A glutamate on a helix, flanked by small alanines and lying near a β-strand, marked this site on the target, an antibiotic biosynthesis monooxygenase from Actinomycetes. The binder was a nanobody, numbered here sequentially along its chain. Every structure and every effect on binding below was a computer prediction, plausible perhaps, but never measured.

Target: MTHAGLWTVLEHRVEGDDAQRALIDALAVVHERWLPRFPGYHSTQFLASPDGRRVLSIVRWTSEADLASFEASGDHQAVMADVEAALATVPGLLDANLSRFHPVRQVQALTDPTRP

Starting nanobody: QVQLVESGGGLVQAGGSLRLSCAASGSGGGFTAMGWYRQAPGKQRELVAVIVRGDIIIYADSVEGRSTISSDNAKNTVYLQLSSLKPEDTAVYYCNAREYGKDGDGPIHAYWGQGTQVTVSS

This is the structural model for those sequences.
Amino acid sequence: MTHAGLWTVLEHRVEGDDAQRALIDALAVVHERWLPRFPGYHSTQFLASPDGRRVLSIVRWTSEADLASFEASGDHQAVMADVEAALATVPGLLDANLSRFHPVRQVQALTDPTRP
Amino acid sequence: QVQLVESGGGLVQAGGSLRLSCAASGSGGGFTAMGWYRQAPGKQRELVAVIVRGDIIIYADSVEGRSTISSDNAKNTVYLQLSSLKPEDTAVYYCNAREYGKDGDGPIHAYWGQGTQVTVSS
Repeated sequence: MTHAGLWTVLEHRVEGDDAQRALIDALAVVHERWLPRFPGYHSTQFLASPDGRRVLSIVRWTSEADLASFEASGDHQAVMADVEAALATVPGLLDANLSRFHPVRQVQALTDPTRP
Repeated sequence: QVQLVESGGGLVQAGGSLRLSCAASGSGGGFTAMGWYRQAPGKQRELVAVIVRGDIIIYADSVEGRSTISSDNAKNTVYLQLSSLKPEDTAVYYCNAREYGKDGDGPIHAYWGQGTQVTVSS
């Protein structure tokens, strides 16, 4: 079975709601500026935990090879510099953890395409 | 265990200069970024300068043109030269380093020094 893509999941711990929002806003600017330019980039989702203490940044790539090409590109260092600059502006930023996953299976809700 | 040791702070007259040093020990994989932040009494900690991946440098607007950050990667040491100092530069200056795991996966560590006081008198 060939895996269709690769997702990176970056979890940041932060001190509260203000840091959570500031982090998402700062990272979104960097993602919007750079990532849509790269082949295989699908999307970024930012998730905020209800307790105000965590942010997930989920980047979906259509293939592992496309992510590897981005990481090897001449622009990669500039993107990472913009990320670090964005992180530097967030008061209350704590630690983080990066994980990588292959999407394997999705179960969908039933949709009702009809109306009375 | 990573430890950051700052030095070079002190009292200086307005218009003067200081050079801060931060030596890192215990790194297993090298730092993605090293830099300096500062916190004045009653204010939030703010960026001063950071070096990302050895060559890309970012300065806060408040110190641009009056500061120079540099690194000695062989010694895992970062330096901040502050010049044309003003009383509003008075703060505790903190060294910061960020380290990713070897394969990119896993914890991304942020390390802070204990801080060094810079006091600028008029």

That glutamate was the target's E84, and in the starting model the binder's A33, V52, R98 and Y100 all met it. The binder's CDR3 also ran along the target's strand from A96 to R100. Each mutant was made from, and compared with, the working design, meaning the best so far.

## Mutant 1: I56F/Y100L/D105M

In CDR2, I56 rested on the target's A81. In CDR3, Y100 hydrogen-bonded to the target's E84, and D105 formed a salt bridge with the target's R100. The calculation strongly disfavored this mutant and could not place it reliably. Trading both polar partners for hydrocarbon-rich side chains may have been costly, though no edit could be blamed individually.

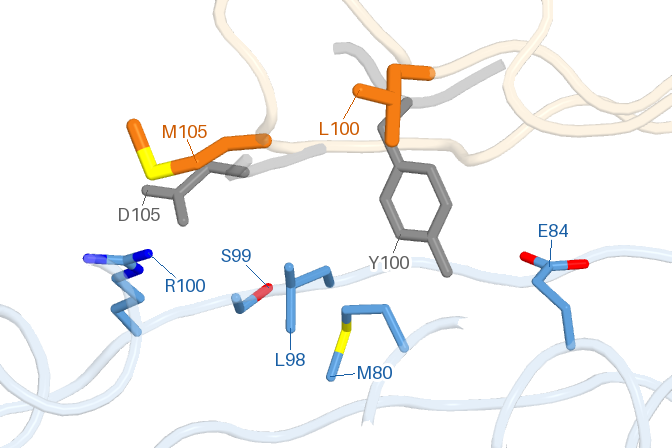
D105M and Y100L near the target's E84 and R100, with old side chains gray, new ones orange and target residues blue. These views use one predicted model apiece and draw its polar contacts as dashes; some don't hold up in repeat predictions, and the text doesn't count them.

## Mutant 2: A33R/G104R

A33 in CDR1 lay against the target's E84, while G104 in CDR3 grazed the target's L98. The prediction was essentially unchanged, so the starting design stayed. R33 made a salt bridge with E84, R104 still only grazed L98, and the binder's V52 left the target's A81. The new charge pair perhaps added little because the binder's R98 already supplied one.

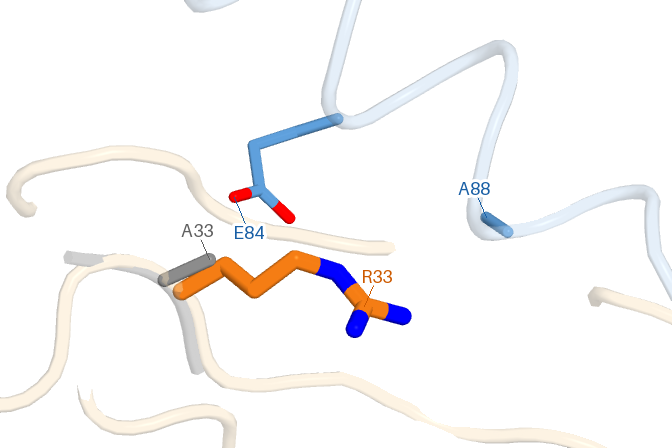
A33R beside the target's E84 and A88.

## Mutant 3: R53Q/G106T

R53 in CDR2 brushed the target's Q77, and G106 in CDR3 shared a backbone hydrogen bond with the target's L98. The result was a predicted loss, with no dependable binding geometry. Threonine's branched side chain may have crowded the strand pairing, although the missing arginine could also have mattered.

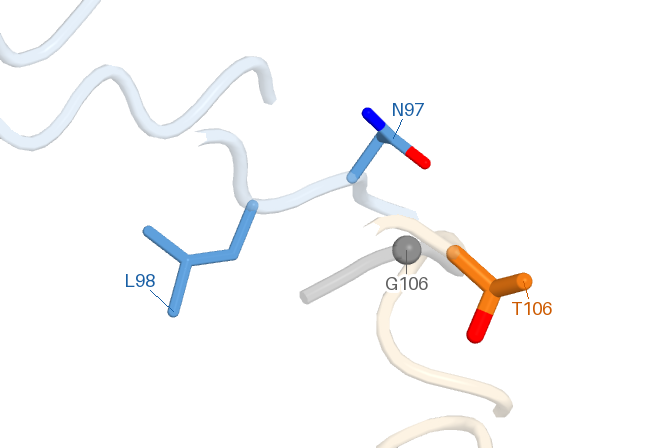
G106T, overlaid on the earlier pose, by the target's N97 and L98.

## Mutant 4: R53Y/R98P/D105R

Besides the binder's R53, near the target's Q77, these edits replaced R98 and D105, its salt-bridge partners for the target's E84 and R100. A large predicted loss followed, and the docking became uncertain. Proline cannot pair with a glutamate, and an arginine at 105 would face another positive charge, so either could have contributed.

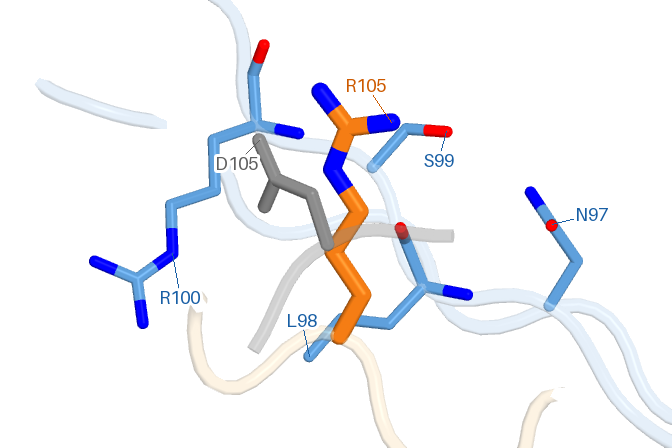
D105R, overlaid on the earlier pose, near the target's S99 and R100.

## Mutant 5: G106R

This single edit changed the glycine whose backbone bonded to the target's L98. It was heavily disfavored by the calculation, which found no convincing complex. Arginine can form the same backbone bonds, so the likely problem was room, or a loop conformation that glycine adopts more easily.

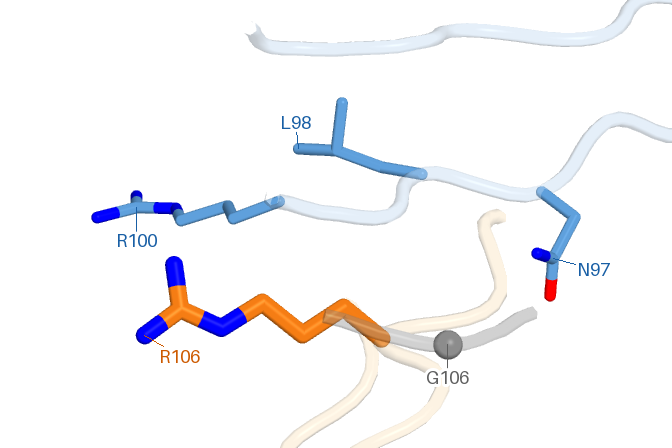
G106R, overlaid on the earlier pose, near the target's N97, L98 and R100.

## Mutant 6: V52L

V52 in CDR2 nestled against the target's A81 and E84. Leucine brought a predicted loss and an unreliable pose. Both residues are hydrophobic, which suggested a problem of shape: the longer side chain may not have fitted so close to the helix.

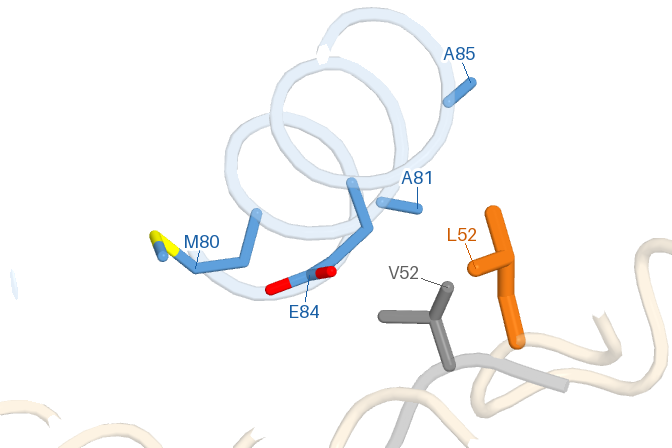
V52L against the target's A81, E84 and A85.

## Mutant 7: G106A/I108Y

These CDR3 residues paired, backbone to backbone, with the target's L98 and A96 respectively, and I108 also leaned on A96. The calculation disfavored the pair and left its placement in doubt. Even a methyl group might have been too much at 106, but the bulky tyrosine was another suspect.

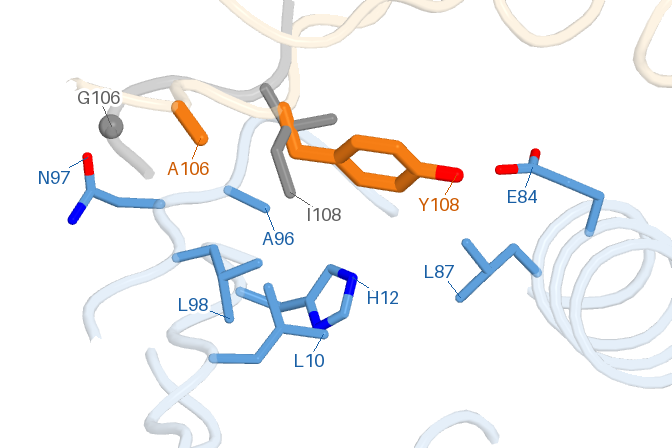
I108Y and G106A, overlaid on the earlier pose, along the target's A96, N97 and L98.

## Mutant 8: D105S/P107A

The binder's D105 was salt-bridged to the target's R100, and P107 lightly touched the target's A96 and N97. The predicted loss was large, and no trustworthy pose emerged. Serine removed a charge and alanine removed proline's rigidity, either of which might have unsettled CDR3.

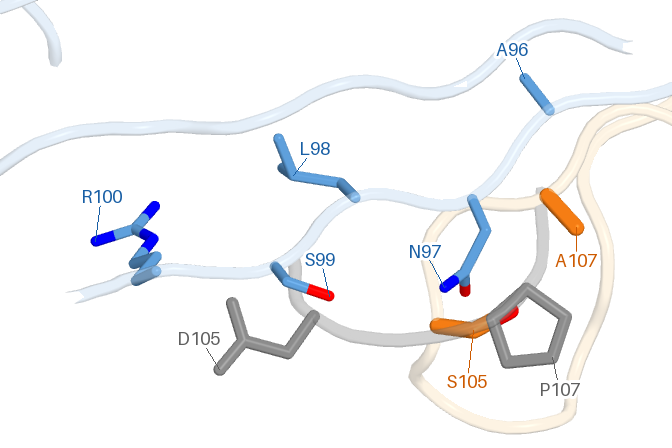
D105S and P107A beside the target's strand from A96 to R100.

## Mutant 9: T32V/V52W/I108W

T32 in CDR1 just reached the target's E84, while V52 sat on the target's helix and I108 on its strand. This combination was strongly disfavored, with no secure placement. Tryptophans probably overfilled these close contacts, in keeping with the earlier enlargements at 52 and 108.

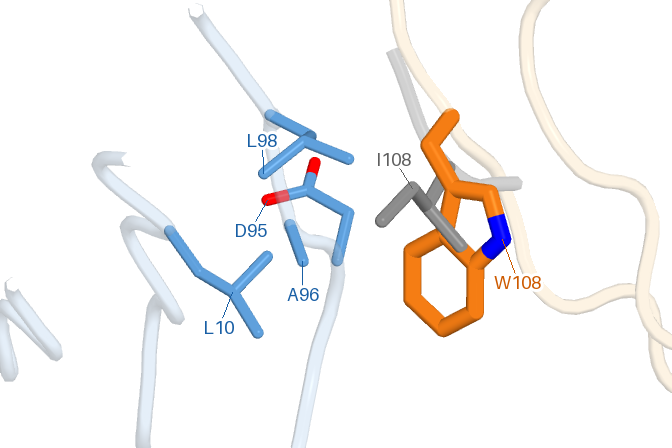
I108W, overlaid on the earlier pose, near the target's L10, D95 and A96.

## Mutant 10: I58L/R98L/Y100F

I58 in CDR2 covered the target's A85, and the binder's R98 and Y100 made polar contacts with the target's E84. Together the edits produced a large predicted loss and an ill-defined complex. They may have left the glutamate among nonpolar groups with nothing to satisfy its charge.

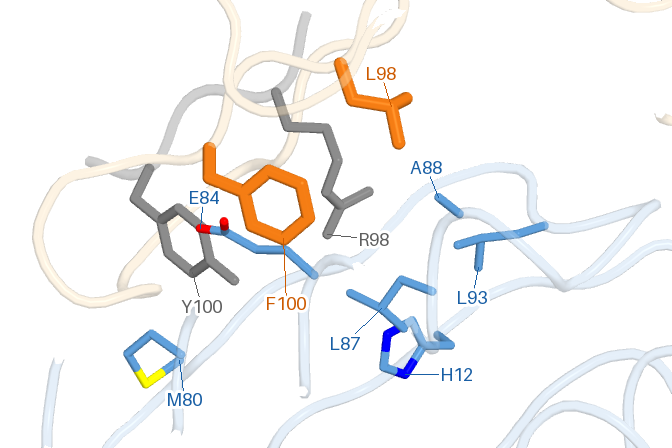
R98L and Y100F near the target's E84, L87 and L93.

## Mutant 11: A33Q/G104S

The binder's A33 touched the target's E84, and G104 skimmed the target's L98. A large predicted gain made this the working design.

The new side chains made only glancing contacts, Q33 with the target's E84 and A88, and S104 with its L98 and R100. The bigger change lay elsewhere: the binder's R53 settled on A81 and E84 and took over the salt bridge, while its R98 and Y100 lost their polar bonds to E84. That rearrangement plausibly explained the gain, but which edit caused it was unclear.

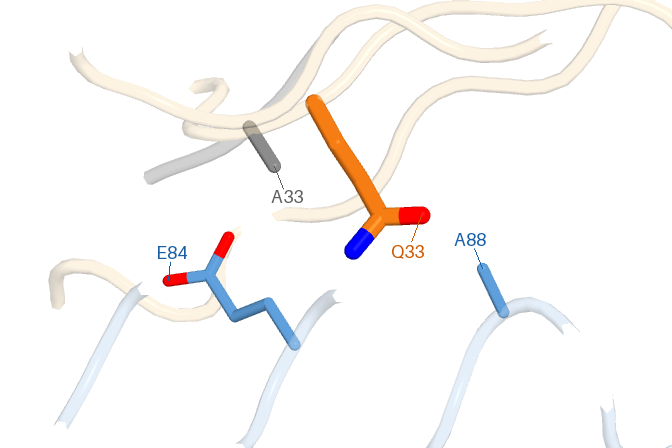
A33Q beside the target's E84 and A88.

## Mutant 12: R53Y/I58H/R98S

The binder's R53 now lay across the target's M80, A81 and E84, and I58 remained on A85. The binder's R98 hydrogen-bonded to the backbone of the target's L93 and L94. The calculation came out strongly against these edits and gave no reliable pose. Removing both arginines probably cost the salt bridge and those backbone bonds at once.

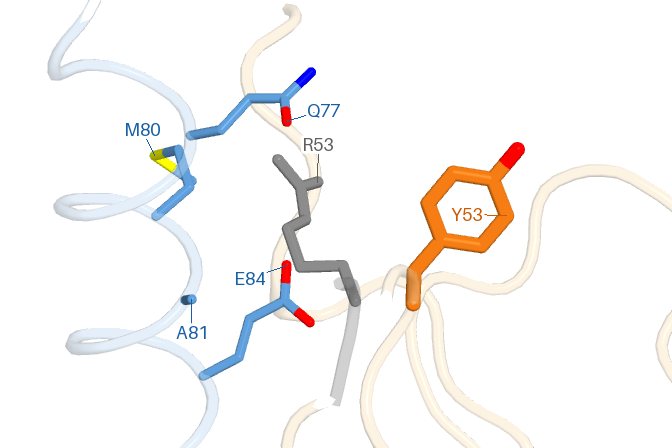
R53Y, overlaid on the earlier pose, by the target's Q77, M80, A81 and E84.

## Mutant 13: Y100G

The binder's Y100, no longer hydrogen-bonded to the target's E84, still pressed on E84 and L87. Its removal was favored by the calculation, and Y100G joined the working design. Glycine scarcely touched E84, but the binder's T32 now packed on it, and V50 reached the target's A88. Losing the ring may have let the binder sit closer. The earlier leucine and phenylalanine had kept much of that bulk, and came with other edits.

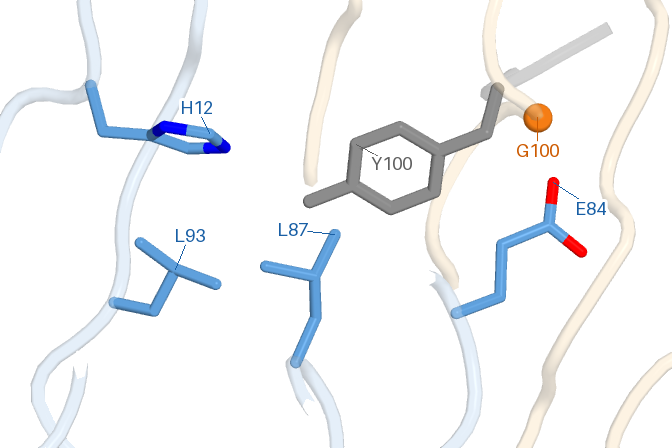
Y100G near the target's E84, L87 and L93.

## Mutant 14: I58S/I108L/A110G

The binder's I58 rested on the target's A85, I108 paired with the target's A96, and the backbone of A110 bonded to the target's D95. The outcome was a large predicted loss, without a credible pose. Isoleucine favors strand geometry more than leucine does, and glycine adds flexibility, so the strand pairing may have loosened just as serine weakened the helix contact.

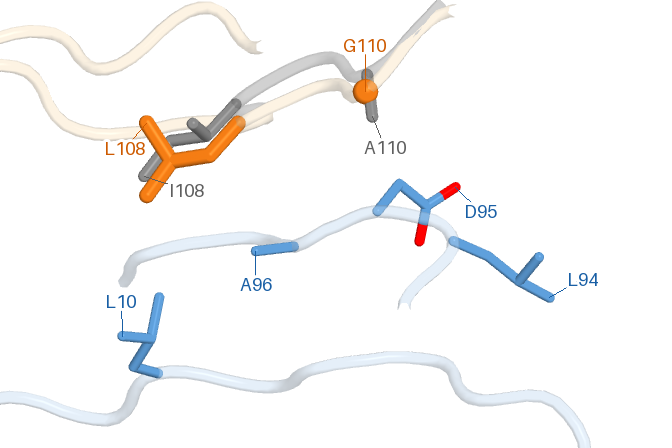
I108L and A110G along the target's L94, D95 and A96.

## Mutant 15: I58S/G101M/P107Q

The binder's I58 lay on the target's A85, G101 in CDR3 made a backbone hydrogen bond to the target's E84, and P107 brushed its A96 and N97. The calculation disfavored the mutant.

M101 kept the backbone bond and packed among the target's L10, M80, V83 and E84. The backbone of Q107 bonded to the target's N97, and the binder's Q33 packed on the target's A88. S58, however, had no stable contact. The added contacts perhaps could not repay uncovering A85 or losing the proline.

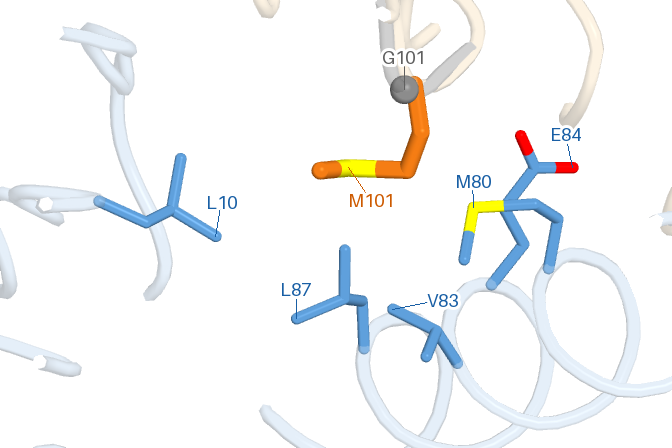
G101M among the target's L10, M80, V83 and E84.

## Mutant 16: I56R/I58M/G101D

The binder's I56 by now only skimmed the target's A81, I58 covered A85, and the backbone of G101 bonded to E84. These edits gave a predicted gain and were carried forward.

R56 formed a salt bridge with the target's D82, M58 kept A85 covered, and D101 packed on the target's M80 in place of the backbone bond. The binder's D103 no longer lay near the target's like-charged E71, though A110 lost its bond to the target's D95. The new charge pair and the eased repulsion were plausible causes, but no edit was tested alone.

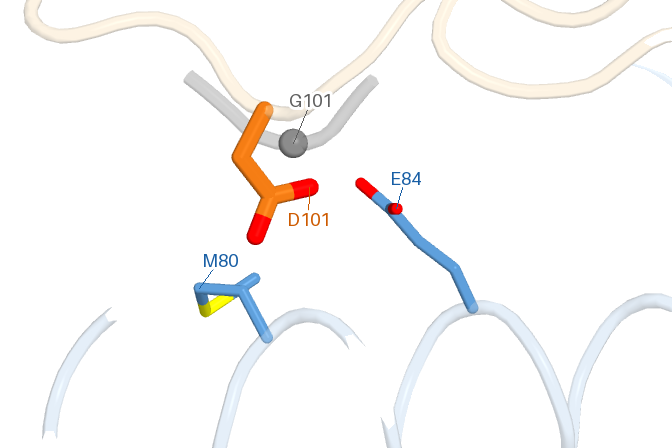
G101D beside the target's M80 and E84.

## The final design

Mutant 16 was the best overall, carrying A33Q/I56R/I58M/Y100G/G101D/G104S. It showed a large predicted gain over the start, with a confidently modelled interface.

Final nanobody: QVQLVESGGGLVQAGGSLRLSCAASGSGGGFTQMGWYRQAPGKQRELVAVIVRGDRIMYADSVEGRSTISSDNAKNTVYLQLSSLKPEDTAVYYCNAREGDKDSDGPIHAYWGQGTQVTVSS

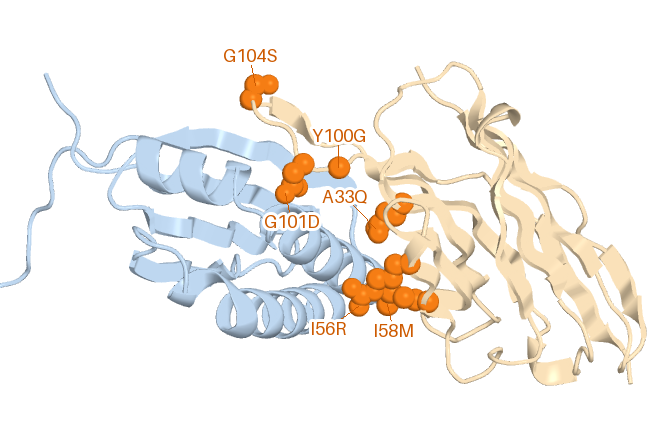
The final complex, with the target pale blue, the binder pale orange and side chains that differ from the start as orange spheres.

## What the predictions favored

On the target's helix, the predictions favored positive and polar partners for the acids: the binder's R53 and T32 at E84, and R56 at D82. The helix alanines suited aliphatic cover, from the binder's V50 on A88 and isoleucine or methionine at 58 on A85. Valine was preferred at binder position 52, and glycine at 100 once R53 had engaged E84.

Along the target's strand, the models relied on backbone pairing, with the binder's G106 on L98 and I108 on A96, while the binder's R98 held the backbone of L93 and L94. The framework completed the interface, with Y37 bonding to the target's A88 backbone and R45 pairing with its E15.

The clearest things to avoid, each tested alone, were arginine at binder position 106 and leucine at 52. Every mutant that replaced the binder's R53, R98, D105, P107 or I108 was also disfavored, but always alongside other edits, so the case for keeping each was less certain.